A binder for this site on bacterial arsenate reductase has to grip a surface made mostly of loops, where acidic and basic side chains lie among hydrophobic ones. It must cover the greasy parts while leaving nearby charges and backbone groups with suitable partners.

Target sequence: MSNSSVKSILFVCTGNSCRSQMAEGWVRKLKGDILAPQSAGIEKHGIDPKAVKVMSEVGVDISKQQSKLLSELSEKDFDYIVTICNDANEKCPVFPGKAKRLHHGFDNPPVLARKTKSEEEALTIYRRVRDEIREFVEKMTNNLR

Starting binder, a 63-residue miniprotein with a long opening loop and two helices: NEEDEEYNYEYEGYSPRERRLARAKRRLGYLLWAYPMPMSEEFRREFDRRIEEERRIIRELEQ

Structure prediction before any mutation:
């Protein structure tokens, strides 16, 4: 048995609570046979309960994933690094190394949710970003060969 | 100012100035931690630029 074809991928955002956690979950669910996903940030905000909730609605369990710092990673060599911060108002971390680098900015659900009037409005935002990240993960892997 | 920042329980009770300062220090700490890793000249220039930016922010806020 050989795992030489499985590639490592790191998703990076500021707090590693929502967007990068969703991305890790989607990769594990949809592409776990070809990608080994991790996620991290430069702050540790804990896993977002609304992210856990909306991902469970579509059959993806991220409740056991961990919010963690880039400096806490034991693995520093990745095949792919994806920065998912929204460029307009976020300072996306750079992570050195030989990885192929991708960038795709997503809206930040916990920030947008603070501006909503109800939990249902907040969850609608989380679901939208959840689904946009799924689409990105699917399209990203079409380019792996 | 009250901008679109993610909530972080570590900064609970901080003023906006205190939060900006803490976050600049966090970003600087990361950059310095990563600086010894092998990187291209392009990445090293970007790291240098970001380090100077965070140091400038810290200097301004600690006055």
């Amino acid at each position: 048995m050989s795992n030489s074809s499985v590639k490592s991928i790191l998703f990076v955002c500021t707090g590693n609570s929502c967007r990068s956690q969703m991305a890790e979950g989607w990769v594990r669910k949809l592409k776990g046979d070809i990608l080994a996903p991790q996620s991290a940030g430069i702050e540790k905000h804990g896993i977002d309960p609304k992210a856990v909730k909306v991902m469970s609605e579509v059959g993806v369990d991220i409740s056991k994933q961990q919010s963690k710092l880039l400096s806490e990673l034991s693995e520093k060599d990745f095949d792919y690094i994806v920065t998912i911060c929204n460029d307009a108002n976020e300072k996306c971390p750079v992570f050195p190394g030989k990885a192929k680098r991708l960038h795709h900015g997503f809206d930040n659900p916990p920030v947008l949710a603070r501006k909503t009037k109800s939990e249902e409005e907040a969850l609608t935002i989380y679901r939208r970003v959840r689904d946009e990240i799924r689409e990105f993960v699917e399209k990203m892997t079409n380019n792996l060969r | 100012n009250e901008e679109d920042e993610e909530y972080n329980y570590e900064y609970e009770g901080y003023s906006p100035r205190e939060r900006r300062l803490a976050r600049a220090k966090r970003r600087l700490g990361y950059l310095l931690w990563a600086y010894p890793m092998p990187m291209s000249e392009e990445f090293r220039r970007e790291f240098d630029r970001r380090i100077e930016e965070e140091r400038r922010i810290i200097r301004e806020l600690e006055q």

All structures and binding effects here are model predictions, so experiments could show something different. Each candidate is compared with the parent, the best design up to that point.

## Candidate 1

Evaluate N8S, R23H, R26E and R50D together: better binder, worse binder, or equivalent?

Result: A better binder, by prediction, and the new parent. In the first helix, R26 only grazes the target, whereas E26 lies against target E43, K44 and L69 and hydrogen-bonds to the K44 backbone. H23 still touches target E43 but lacks the arginine's salt bridge. In the second helix, D50 trades contacts with target C92 and V94 for a salt bridge to K91.

In the opening loop, S8 stays against target H45 without the asparagine's hydrogen bonds, while binder Y9 gains a backbone hydrogen bond to H45. Replacing arginines with acids near target lysines plausibly helps, but no single mutation can take the credit.

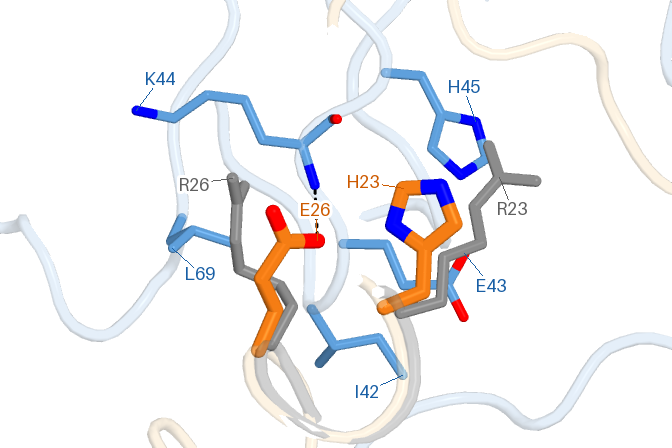
R26E and R23H near target E43, K44 and L69, with the old binder laid onto the new pose, old side chains gray, new ones orange and target residues blue. In every panel, a dashed line is a polar contact in that particular model; the text follows the consensus of the predictions, so the two can differ.

## Candidate 2

Is E26D, in the first helix, an upgrade?

Result: No, more of a predicted sidegrade, so the parent stays. Aspartate loses some contact with target K44 but keeps the hydrogen bond to its backbone and still rests against E43 and L69. The shorter acid apparently reaches far enough.

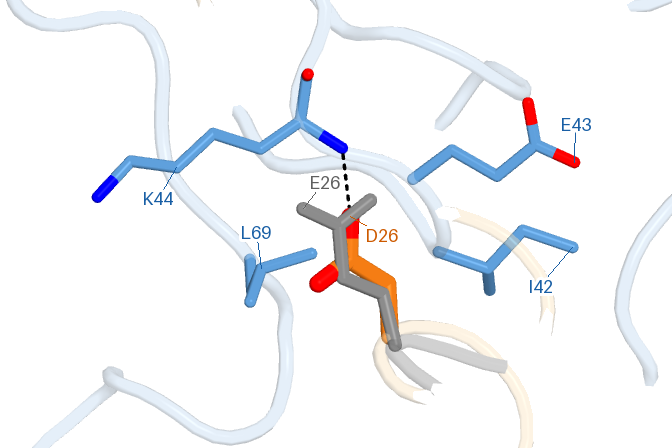
E26D beside target I42, E43, K44 and L69.

## Candidate 3

Is predicted binding preserved, improved, or reduced following R27I, in the first helix?

Result: Reduced, and the parent stays. R27 lies along target I42 and E43 and forms a salt bridge with the latter. Isoleucine merely brushes I42. Short, branched and uncharged, it probably replaces neither the arginine's reach nor its charge pairing.

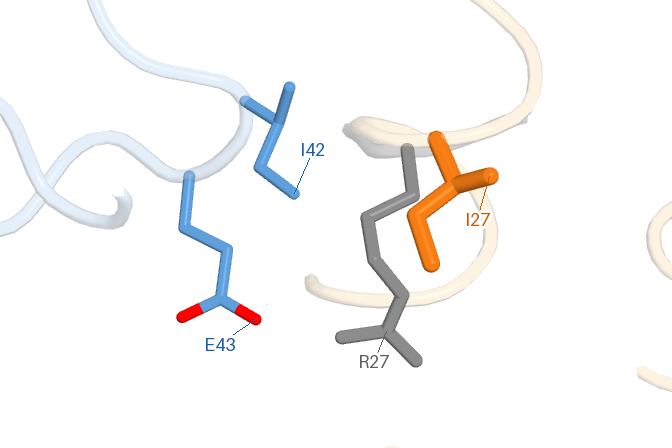
R27I beside target I42 and E43.

## Candidate 4

Which label fits E10D, in the opening loop: beneficial, detrimental, or neutral?

Result: Neutral in the model, so E10 remains. Both acids touch target K44 and H45, and aspartate also meets G46. The backbone-to-backbone hydrogen bond with H45 persists, as is reasonable for a bond that uses no side-chain atoms.

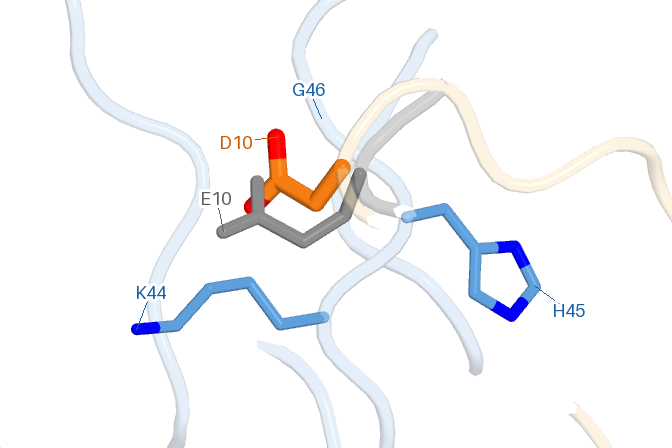
E10D beside target K44, H45 and G46.

## Candidate 5

Does E10K bring about stronger binding than the parent's?

Result: No; predicted binding matches the parent, which is retained. Lysine puts a positive charge near target K44, yet keeps the contacts with K44 and H45 and the backbone hydrogen bond. Tolerance of either charge suggests that the main chain matters most here.

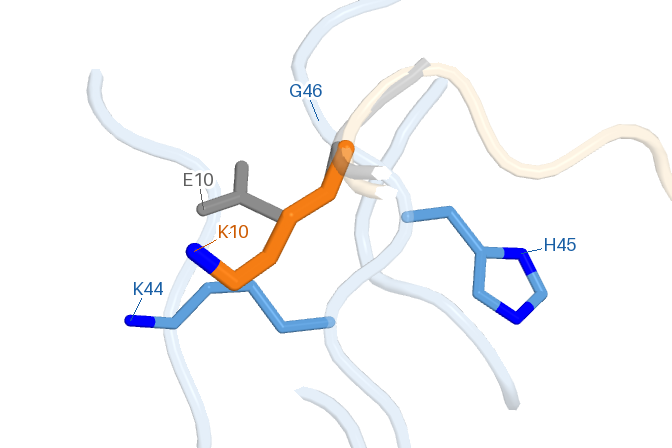
E10K beside target K44, H45 and G46.

## Candidate 6

Evaluate E26S: better binder, worse binder, or equivalent?

Result: A far worse binder in the prediction, and it is dropped. Serine hardly reaches target E43 and L69, and the hydrogen bond to the K44 backbone disappears. Binder R27 also loses its salt bridge to target E43. Since aspartate serves and serine does not, the position seems to need a carboxylate with enough reach to engage this loop.

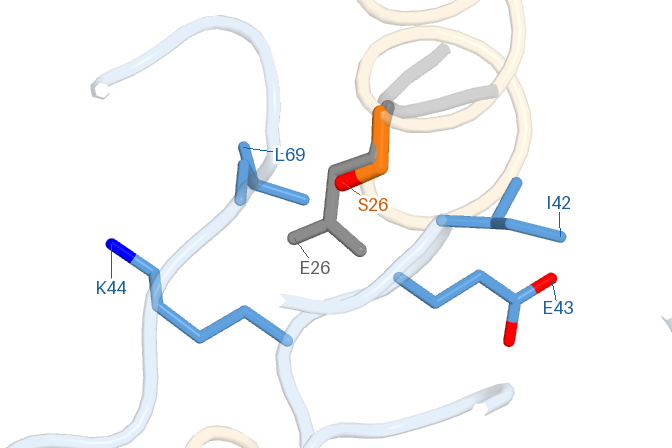
E26S beside target I42, E43, K44 and L69.

## Candidate 7

Is W33M, in the first helix, an upgrade?

Result: No, a large predicted downgrade, so W33 stays. Tryptophan nestles against target L70, S71, K76 and F95, and its backbone hydrogen-bonds to K76. With methionine, the binder cannot be placed reliably on the target. A slim, flexible hydrophobe probably cannot cover the same surface as the broad, rigid ring.

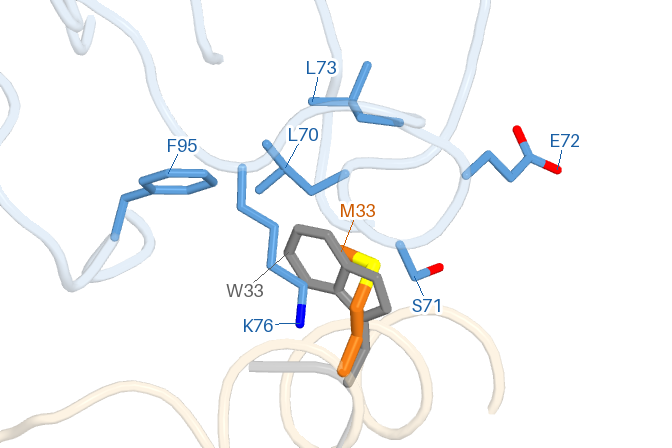
W33M laid onto the parent's pose, near target L70, S71, K76 and F95.

## Candidate 8

Is predicted binding preserved, improved, or reduced following F43E, in the binder's second helix?

Result: Improved, and this becomes the parent. Phenylalanine touches target V94. Glutamate keeps that contact and adds a salt bridge to target R101. It likely suits this boundary between greasy and charged surface because its carbon stem can meet the valine while its tip pairs with the arginine.

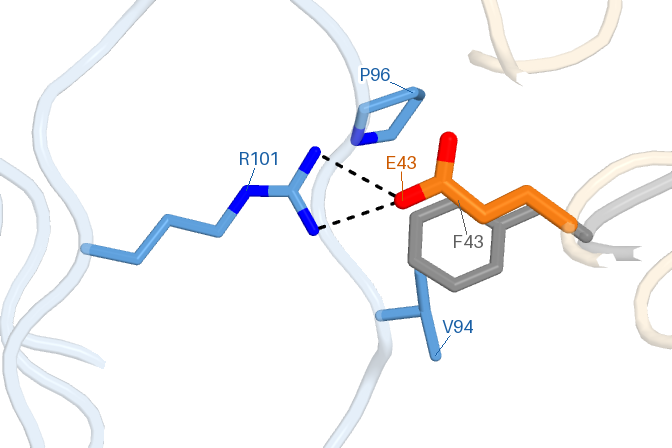
Binder mutation F43E beside target V94, P96 and R101.

## Candidate 9

Choose one label for L21Y, in the first helix: beneficial, detrimental, or neutral.

Result: Neutral, as computed, and L21 is kept. Neither leucine nor tyrosine makes lasting contact with the target, so the added ring and hydroxyl appear to have nothing to engage there.

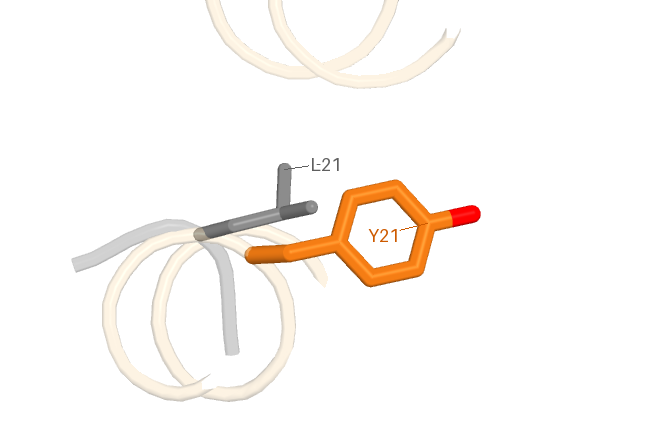
L21Y, with no target residue close enough to be drawn.

## Candidate 10

Does E62Q, near the end of the second helix, give stronger binding than the parent's?

Result: No; modelled binding is about the same, and the parent stands. Neither side chain holds a contact with the target, which probably explains why removing the charge matters so little.

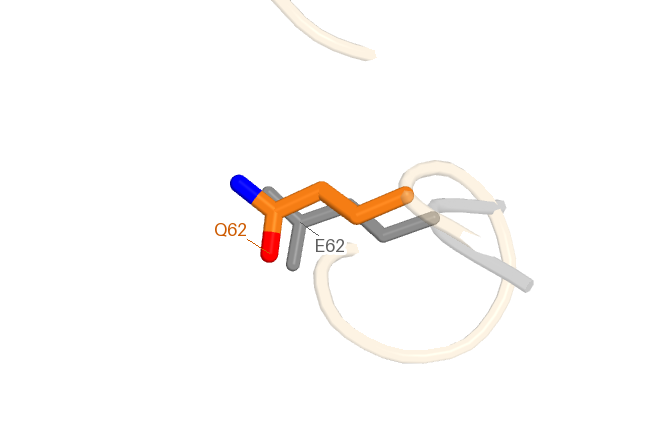
E62Q, with no target residue near enough to appear.

## Candidate 11

Evaluate E6M, S8N, R27W and Y30N together: better binder, worse binder, or equivalent?

Result: Far worse by prediction, so none is carried forward. In the opening loop, M6 extends the glutamate's contact with target H45 to T14, N108 and P110, while N8 touches H45 as serine does. In the first helix, W27 meets target I42 and P93 but forfeits the salt bridge to target E43.

Binder Y30 lies against target I42, L70 and F95 and hydrogen-bonds to the V94 backbone. N30 instead bonds to the backbone of I42, L70 and S71, keeping only the packing with L70. Binder E43 and F47 also lose touch with target V94. Lost hydrophobic cover and charge pairing may outweigh the new contacts, though the individual effects cannot be separated.

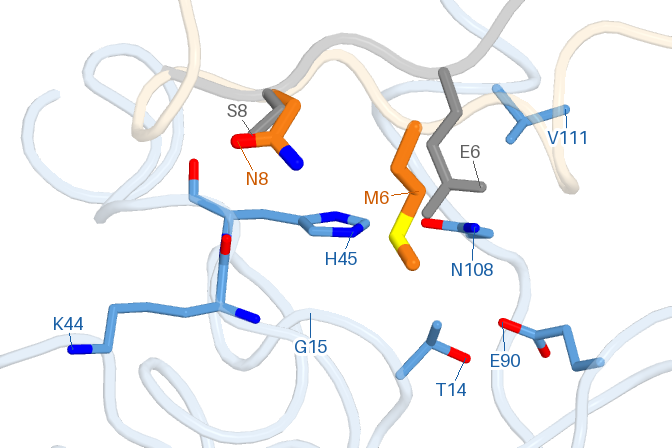
E6M and S8N near target T14, H45, N108 and V111.

## Candidate 12

Is E6Q, in the opening loop, an upgrade?

Result: No, the model sees a sidegrade, and E6 stays. Glutamine keeps the contact with target H45, reaches P110 and hydrogen-bonds to S17 and N108. These additions bring no clear gain, perhaps because bonds on an exposed loop largely replace bonds to water.

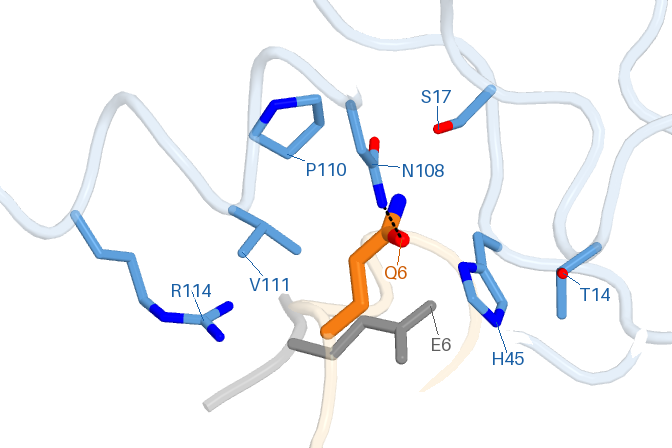
E6Q near target S17, H45, N108 and P110.

## Candidate 13

Is predicted binding preserved, improved, or reduced following A22I, in the first helix?

Result: Improved, making this the new parent. Neither alanine nor isoleucine touches the target consistently, so the contacts do not explain the gain. An effect on the binder's own fold is possible but unproven.

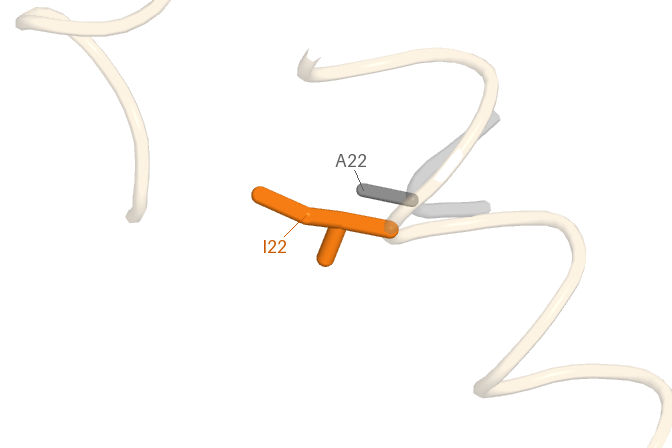
A22I, with no target residue within drawing range.

## Candidate 14

Which label fits E5S, in the opening loop: beneficial, detrimental, or neutral?

Result: Neutral by prediction, so the parent is unchanged. The backbone of E5 hydrogen-bonds to target R114, while S5 has no persistent contact. That bond, near the binder's tip, seems to contribute little.

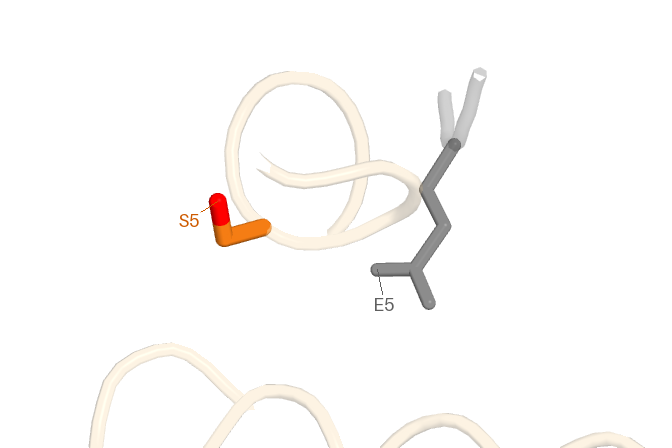
E5S, with the old binder laid onto the new pose and no target residue close enough to be drawn.

## Candidate 15

Do Y9V, H23E, P38H and M39S together bring about stronger binding than the parent's?

Result: No, predicted binding weakens sharply, and the set is discarded. In the opening loop, V9 keeps the backbone bond to target H45 but loses the tyrosine's contacts with G46, D48 and P49, including a hydrogen bond to D48. In the first helix, E23 still touches target E43, now setting acid against acid.

Between the helices, H38 loses the proline's backbone bond to target G97, and S39 loses the methionine's contact with P96. The salt bridge from binder E43 to target R101 also goes. Any of these changes could contribute, and none is tested alone.

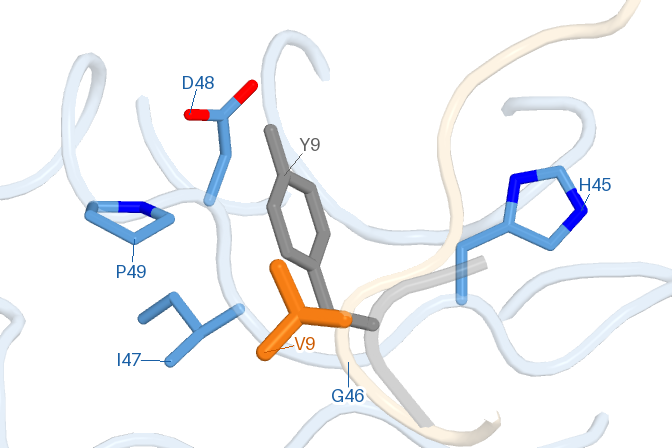
Y9V beside target H45, G46, D48 and P49.

## Candidate 16

Evaluate W33E: better binder, worse binder, or equivalent?

Result: A much worse binder in the model, so tryptophan remains. In place of the ring's fit against target L70, S71, K76 and F95, no dependable binding arrangement emerges. Glutamate could in principle pair with K76, but like methionine it lacks the aromatic bulk this patch seems to require.

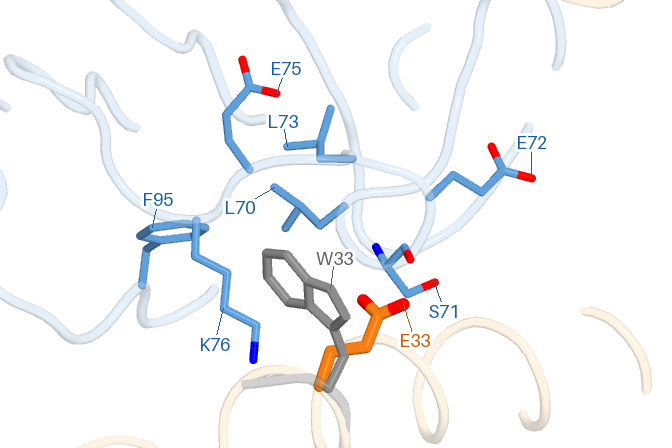
W33E laid onto the parent's pose, near target L70, S71, K76 and F95.

## Candidate 17

Is S8D, in the opening loop, an upgrade?

Result: No, a predicted sidegrade, and S8 is kept. Both residues rest against target H45. Binder E6 no longer sits close to the like charge of target E90, but without clear benefit. Either small polar side chain appears adequate.

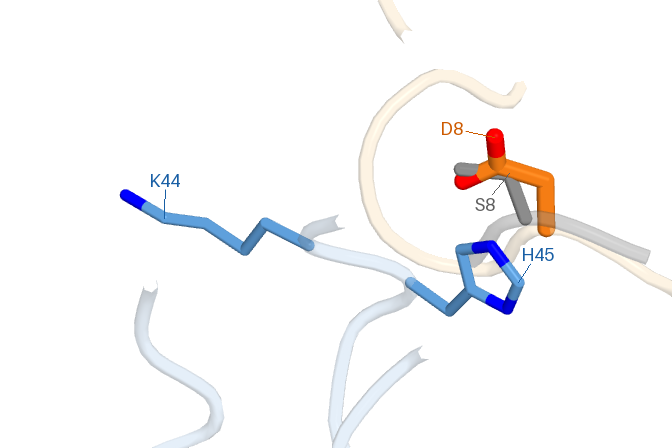
S8D beside target K44 and H45.

## What the target wants

The best design overall is candidate 13, which carries N8S, A22I, R23H, R26E, F43E and R50D. It is predicted to bind far better than the starting design, with a confidently modelled interface.

Final sequence: NEEDEEYSYEYEGYSPRERRLIHAKERLGYLLWAYPMPMSEEERREFDRDIEEERRIIRELEQ

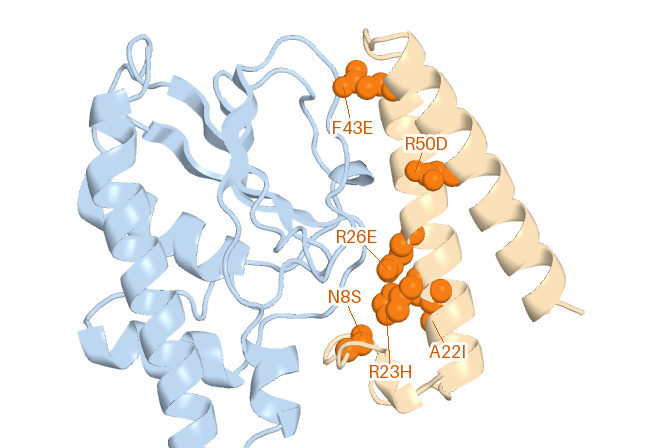
The whole final complex, with the target pale blue, the binder pale orange and side chains that differ from the start as orange spheres.

The predictions favor a large aromatic at binder position 33, with tryptophan against target L70, S71, K76 and F95. They favor an acid at 26 to engage the target K44 backbone, arginine at 27 to pair with target E43, and glutamate at 43 to reach target R101. Isoleucine at 22 is preferred for reasons that remain unclear.

Binder Y9, Y30, P38, M39 and the D50 salt bridge to target K91 also carry the modelled interface, though they are only ever changed in groups. Binder A34, M37 and F47 help cover target P96 but go untested. Positions 5, 6, 8, 10, 21 and 62 tolerate the single mutations tried.

The predictions argue against replacing W33 with a flexible chain, shrinking position 26 to serine, or exchanging R27 for a short hydrophobe. Overall, they favor aromatic cover over the target's greasy patch, bordered by charged side chains long enough to reach their partners.